# Varying a nanobody against Antigen 84

The target is Antigen 84 from *Acidipropionibacterium*, possibly a single domain of it.

Target sequence: MTSDLPITPAEIQSVRFSAGHRGDYRTGDVDAFLDALIAEVRSDRPIDQMLSDARFRMATKRDQAYPAREVDDFITGLRGRPVQATDDSSIFDAAPYTPPHHSIWSRLTGR

Starting nanobody, numbered sequentially along the chain: EVQLVESGGGLVQAGGSLRLSCVASGITLSTYLSAWYRQPPGNERDWVATILNDKPYYADSVKGRFTVSRDNAKNTLYLQMNSLEPEDTATYYCWDNWADIWGQGTLVTVSS

Here is the predicted structure of the unmutated complex.
């Protein structure tokens, strides 16, 4: 279900993907894109053009990958929503978030 | 063989500036997605800056002080670092999505 809530840095920082396979998206491309996306949200800038420009190279057998479906579903869930630069949401709905300076290769599930 | 070679690091006093270079060989740097990362001593590698479709993006900790750029004619990614702070001390690595490898890094030490 797509949320009506604004996009926050924590929402993007907290996403995790399972391990993908050959033909899925290279983890490096996805992580670098998402880190830049967090920076735009923190700057209170619209991200719809950036989401439309998202392109990820397919993983070869030598690459680590995220499942393309999981990445595409996440990006689709962000489209058309306003941004909120801070994570100062209500404590009833707030989840703890990891600070945005984490290593770029860290979005695999169980990391 | 494909290589990324970072250079330009060194010892600098707080408030100083350095310009890092990342030269690609064996492959052309992508015109789409390139990035700088850093690994502070004893810590994990952190994202610093990205160029995506020629638009730069920065971690909050470096925004306004660092500038990332790419010169495709020289096959080189740059990181201009101004107003350096001791917390910027780290080994700096470049990455490019077309090359998809890490270089050996260049050490930046900022003394107070």

All structures and effects described here were computed rather than measured, and real binding may differ.

## 1. L33M+N97Q+W98N

The binder's CDR1 residue Leu33 lay against target Asp29 and Ala32. In CDR3, Asn97 hydrogen-bonded to target Asp29 and Arg57, and Trp98 rested on that arginine. Predicted binding improved over the starting design, making this the best design so far.

Met33 also reached target Phe33, while Gln97 added a hydrogen bond to the target's Arg55 backbone. Asn98 kept only its backbone bond to the arginine. Longer reach at 33 and 97 may have helped, though neither was tested alone.

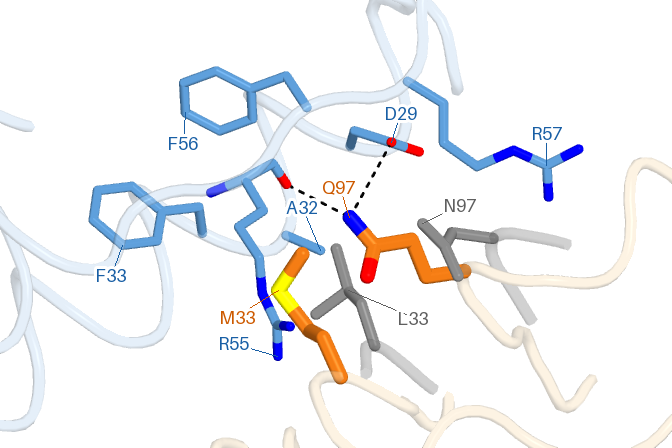
N97Q and L33M near target Asp29, Phe33, Arg55 and Arg57, with old side chains gray, new ones orange and target residues blue. Throughout, dashed lines are the polar contacts of just the one model drawn; the description keeps to bonds found in a majority of the models.

## 2. M33F+T50S+Y57W

Binder Met33 touched target Asp29, Ala32 and Phe33. In CDR2, Thr50 met target Ala36, and Tyr57 covered target Ala36, Glu40 and Met50. For this binder, the changes were predicted to hinder binding severely. No reliable pose emerged; two enlarged side chains may have crowded the target's helical surface.

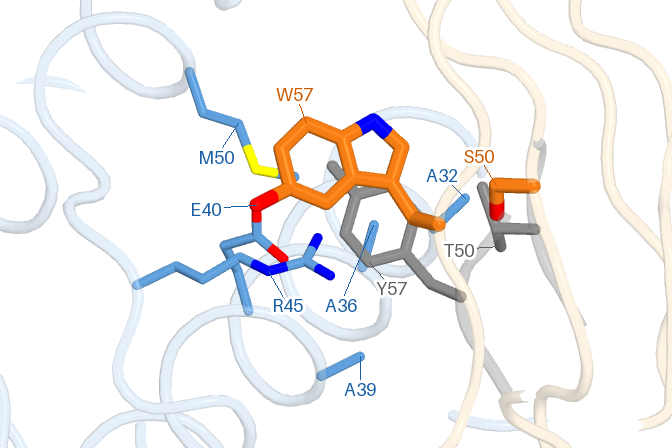
Y57W and T50S near target Ala36, Glu40 and Met50.

## 3. T50Y+N98R+D100Y

Binder Thr50 sat on target Ala36, Asn98 bonded through its backbone to target Arg57, and CDR3's Asp100 formed a salt bridge with target Arg26. Expected affinity fell far below the best design so far. The placement was uncertain, but removing an acid and adding a base plausibly suited those arginines poorly.

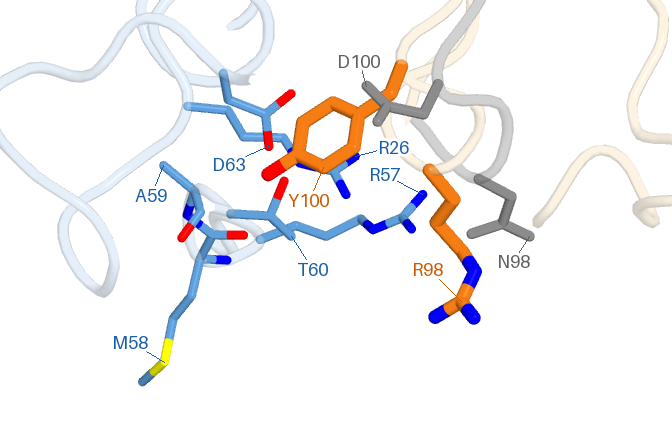
D100Y and N98R, overlaid on the earlier pose, near target Arg26, Arg57 and Asp63.

## 4. T28I+T50I+Y57F

The binder's Thr28, in CDR1, had no lasting contact; Thr50 touched target Ala36, and Tyr57 touched target Ala36, Glu40 and Met50. Under this variant, the modelled interaction was strongly favoured, and it became the best design so far.

Ile50 spread across target Ala32, Asp35 and Ala36, Phe57 added target Ala39, and binder Lys55 gained a salt bridge with target Glu40. Ile28 still made no steady contact. Exposed alanines offer small nonpolar surfaces, which probably suited the hydroxyl-free side chains at 50 and 57.

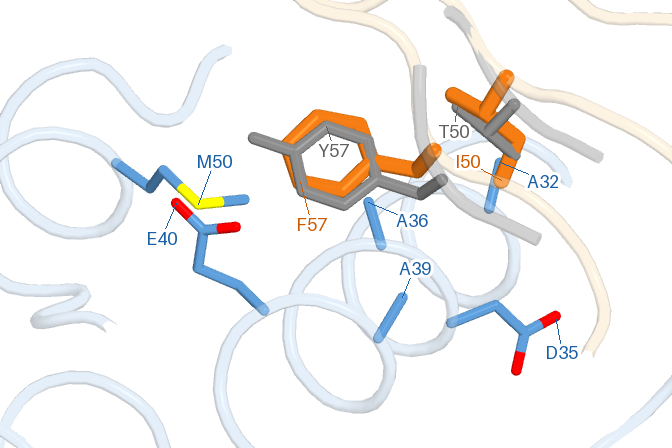
Y57F and T50I near target Ala32, Asp35, Ala36 and Ala39.

## 5. Y32W+Q97S+D100R

CDR1's Tyr32 lay on target Ala54 and Arg55, bonding to the latter's backbone. Binder Gln97 linked target Asp29, Arg55 and Arg57, while Asp100 paired with target Arg26 and Arg57. The predicted binding outlook was strongly negative. No dependable pose was found. Arg100 would face like charges, and serine would probably fall short of glutamine's reach.

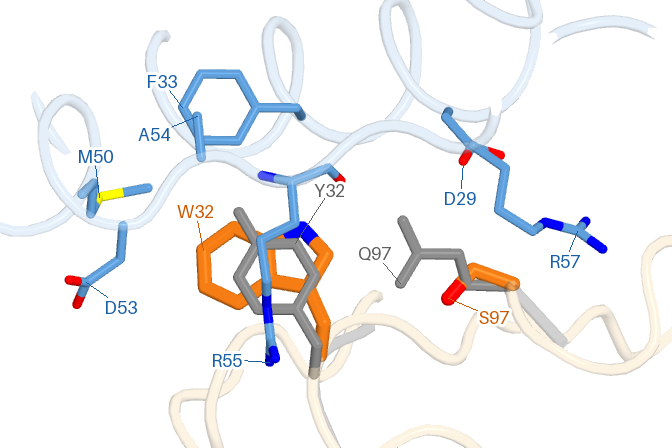
Y32W and Q97S, overlaid on the earlier pose, near target Asp29, Arg55 and Arg57.

## 6. N53M

The binder's CDR2 residue Asn53 hydrogen-bonded to target Asp53. Computed binding weakened sharply relative to the best design so far. The new methionine merely rested against the aspartate. A nonpolar chain may be a poor neighbour for a carboxylate, but the contacts do not fully explain so large a drop.

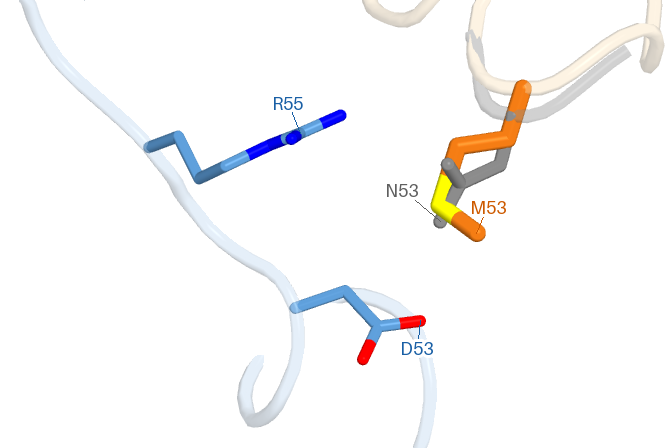
N53M near target Asp53 and Arg55.

## 7. F57Y+Q97S+A99E

Binder Phe57 covered target Ala36, Ala39, Glu40 and Met50. Gln97 linked target Asp29, Arg55 and Arg57, and CDR3's Ala99 made a backbone bond to that last arginine. These changes were expected to hinder binding greatly. Without a credible pose, the cause remained unclear, although two changes disturbed well-connected residues.

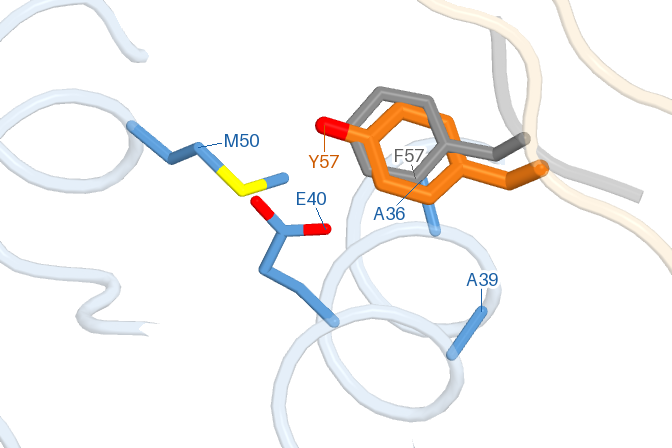
F57Y near target Ala36, Ala39, Glu40 and Met50.

## 8. M33I

Binder Met33 fitted against target Asp29, Ala32 and Phe33. Predicted affinity diminished against the best design so far. Ile33 only grazed those residues, and the hydrogen bonds from binder Asn53 and Asn98 disappeared. Isoleucine branches close to the backbone and probably could not follow methionine's long, flexible path.

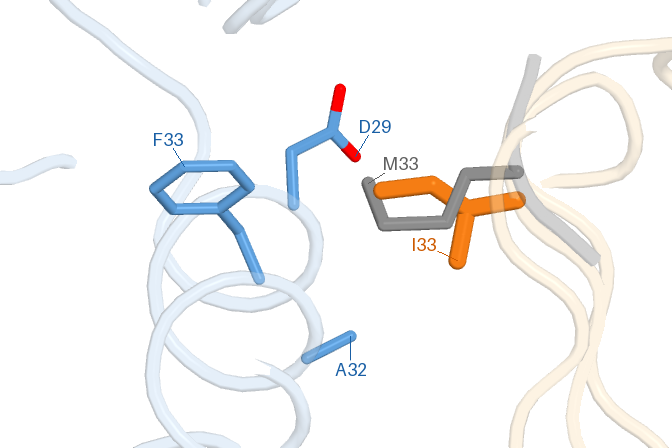
M33I near target Asp29, Ala32 and Phe33.

## 9. Y32R+F57L+N98T

Binder Tyr32 and Asn98 bonded to target Arg55 and Arg57 respectively, while Phe57 lay on the target helix around Ala36. The modelled interaction was heavily disfavoured. The nanobody adopted another pose, with Leu57 against target Pro6, Gln84 and Asp87, and Arg32 and Thr98 disengaged. Losing two aromatic rings may have unseated it.

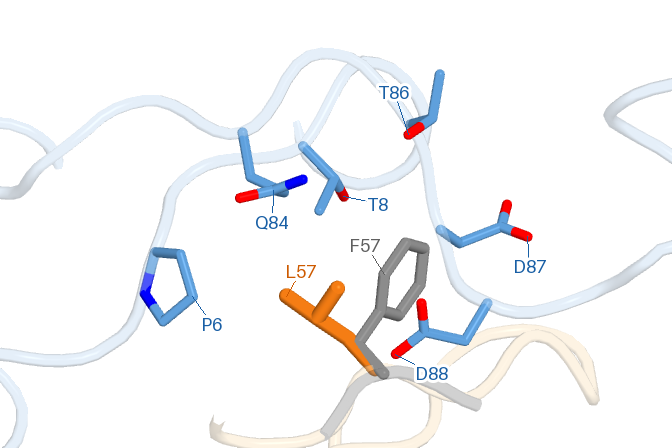
F57L near target Pro6, Gln84 and Asp87, with the old binder overlaid on the new pose.

## 10. Y32L+I50Q+D100F

Binder Tyr32 held the target's Arg55 backbone, Ile50 covered target Ala32, Asp35 and Ala36, and Asp100 paired with target Arg26 and Arg57. The computed outlook for binding was much poorer. No pose was trustworthy. Plausibly the chemistry was mismatched both ways, with polar partners removed and an amide placed over alanines.

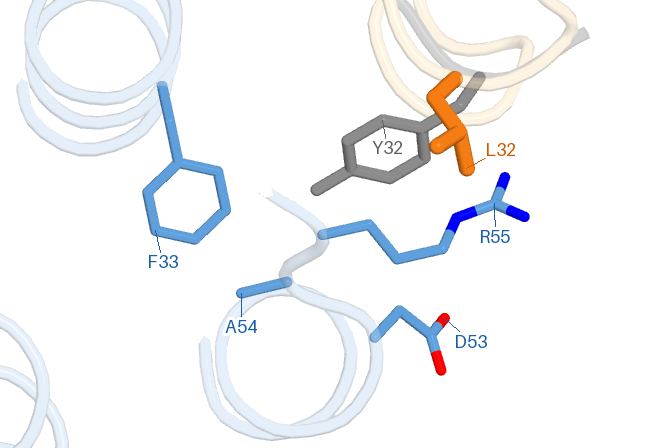
Y32L, overlaid on the earlier pose, near target Asp53, Ala54 and Arg55.

## 11. Y32F+L52M+F57Y

Binder Tyr32 bonded to the target's Arg55 backbone, CDR2's Leu52 touched target Phe33, and Phe57 covered target Ala36, Ala39, Glu40 and Met50. Predicted binding weakened greatly. Phe32 lost the hydrogen bond and Tyr57 lost target Ala39. Those losses seemingly outweighed Met52 reaching target Met50 and a new bond from binder Asn98 to target Arg57.

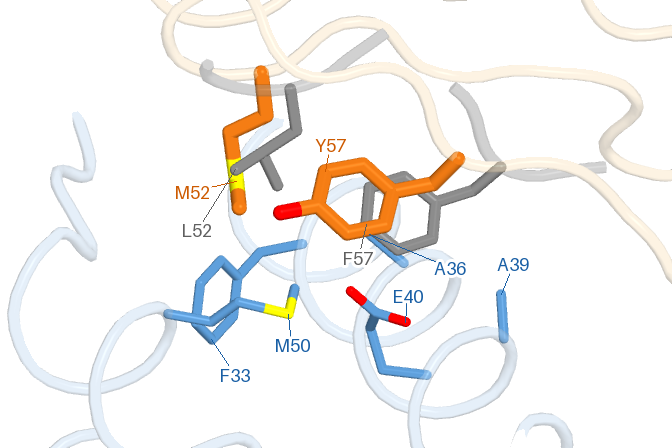
F57Y and L52M near target Phe33, Ala39 and Met50.

## 12. M33V+N53G+Q97S

Binder Met33 touched target Asp29, Ala32 and Phe33, Asn53 bonded to target Asp53, and Gln97 linked target Asp29, Arg55 and Arg57. The changes were predicted to hinder binding severely. The pose shifted: Val33 brushed only target Ala32, Gly53 had no steady partner, and Ser97 kept only target Asp29. Shortening three side chains probably removed too much support.

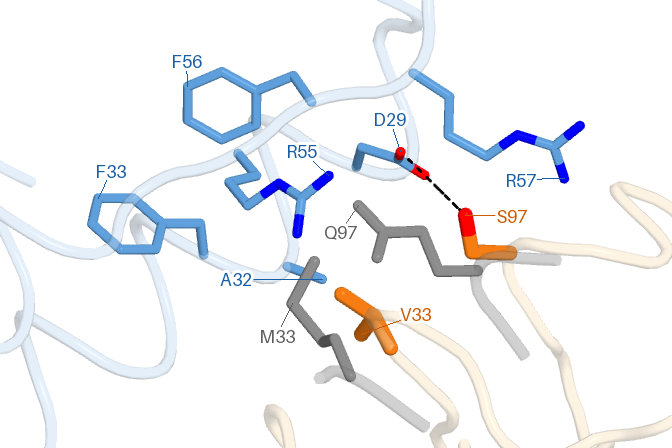
Q97S and M33V near target Asp29, Ala32, Arg55 and Arg57.

## 13. M33Y+F57I+Q97E

Binder Met33 and Gln97 both met target Asp29, and Phe57 lay over target Ala36 and its neighbours. Expected affinity declined from the best design so far. In a different pose, Tyr33 bonded to the target's Gly23 backbone, Ile57 touched target Met58, and Glu97 paired with target Arg69. Repulsion between Glu97 and target Asp29 may have discouraged the original placement.

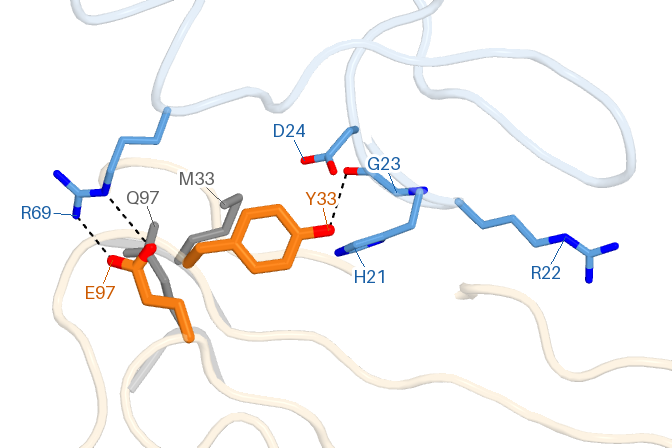
M33Y and Q97E near target Gly23 and Arg69, with the old binder overlaid on the new pose.

## 14. L52I

Binder Leu52 rested on target Phe33. The modelled interaction was favoured under this variant, which became the best design so far. Ile52 only lightly touched target Phe33, Ala36 and Met50, and binder Asn53 lost its bond to target Asp53, suggesting that bond was dispensable. The contacts do not explain the gain.

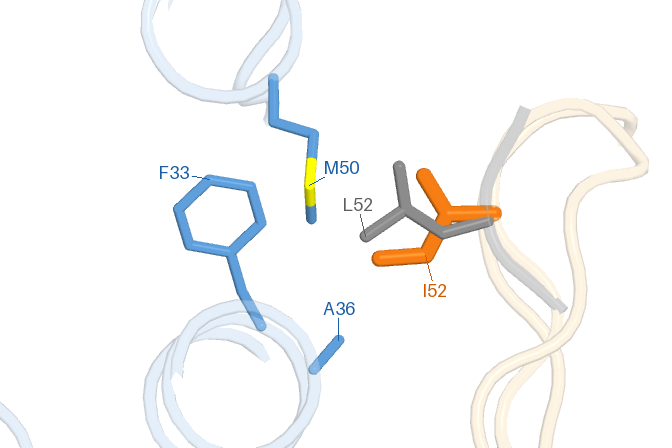
L52I near target Phe33, Ala36 and Met50.

## 15. Y32N+I52G+D100N

Binder Tyr32 held target Arg55, Ile52 skimmed target Phe33, Ala36 and Met50, and Asp100 paired with target Arg26 and Arg57. The predicted outlook was strongly negative. The nanobody settled differently, with Asn32 bonded to target Thr27 and Gly28, Gly52 scarcely in contact and Asn100 disengaged. Losing a ring and a charge probably released the target's arginine-rich loops.

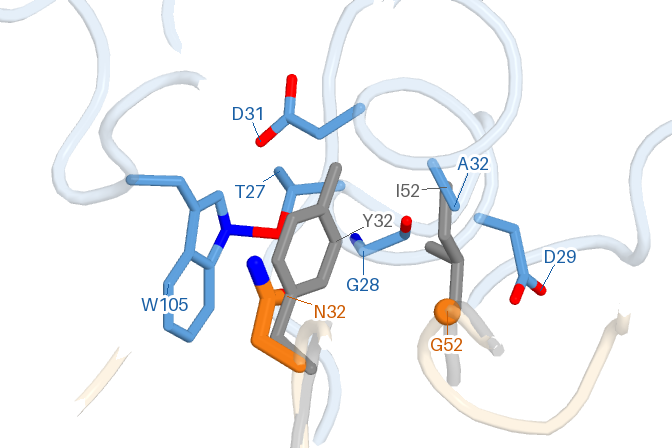
Y32N and I52G near target Thr27, Gly28 and Asp29, with the old binder overlaid on the new pose.

## 16. I50T+F57Y+Q97S

Binder Ile50 and Phe57 covered the target helix from Ala32 to Glu40, while Gln97 bonded to target Arg26, Asp29, Arg55 and Arg57. Computed binding weakened sharply. In a shifted pose, Thr50 touched only target Ala32, bonding to its backbone; Tyr57 lost target Ala39; and Ser97 kept only target Arg26 and Asp29. New contacts from binder Trp47 and Asn98 apparently could not compensate.

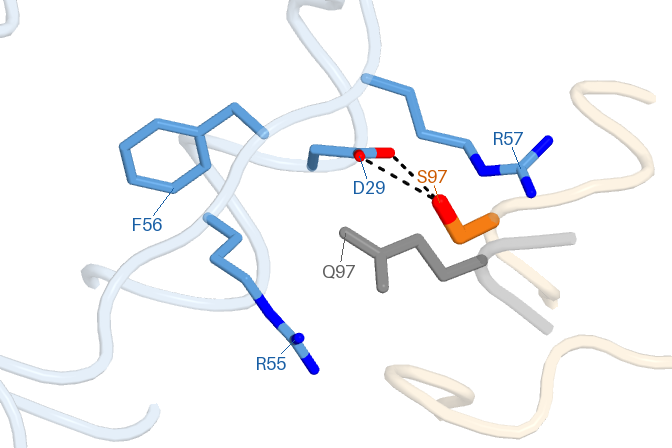
Q97S near target Asp29, Arg55 and Arg57.

## 17. T31V+Y32F+I52F

The binder's Thr31, in CDR1, lacked a steady partner, Tyr32 bonded to the target's Arg55 backbone, and Ile52 skimmed target Phe33, Ala36 and Met50. The changes were expected to hinder binding greatly.

Val31 remained unengaged, Phe52 pressed on target Phe33, Met50 and Asp53, and binder Asn53 regained its hydrogen bond. Phe32 again lost the backbone bond, hinting that tyrosine's hydroxyl mattered, though no variant isolated it.

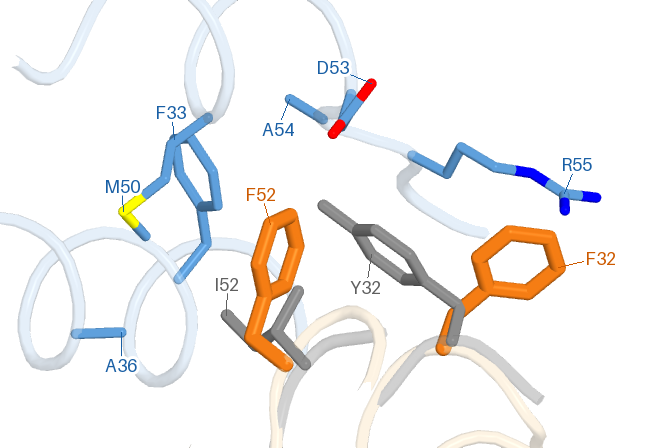
I52F and Y32F near target Phe33, Met50, Asp53 and Arg55.

## What this target wants from a binder

The best design overall was variant 14, carrying T28I+L33M+T50I+L52I+Y57F+N97Q+W98N. It had a confidently modelled interface and was predicted to bind far better than the starting nanobody.

Final sequence: EVQLVESGGGLVQAGGSLRLSCVASGIILSTYMSAWYRQPPGNERDWVAIIINDKPFYADSVKGRFTVSRDNAKNTLYLQMNSLEPEDTATYYCWDQNADIWGQGTLVTVSS

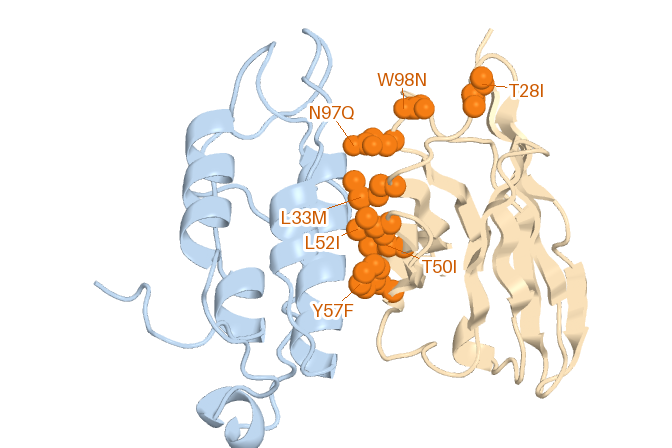
The whole final complex, with the target pale blue, the binder pale orange and side chains that differ from the start as orange spheres.

Along the target's helical face, from Asp29 to Glu40, the predictions favour nonpolar binder side chains: flexible Met33, branched Ile50 and aromatic Phe57. Nearby, isoleucine was preferred to leucine at binder position 52.

Against the target's loops, they favour polar partners: Tyr32 for the Arg55 backbone, Gln97 to link Asp29 with Arg55 and Arg57, and acidic Asp100 for Arg26 and Arg57. The final model also paired binder Lys55 with target Glu40 and Asp60 with target Arg42, with framework tryptophans adding packing, though none of these positions was varied.

The predictions argue against isoleucine at binder position 33 and methionine at 53, each tested alone. Less certainly, because the changes came in groups, they disfavour replacing Tyr32, shortening Gln97, removing Asp100's charge, or putting polar groups at 50 and 57.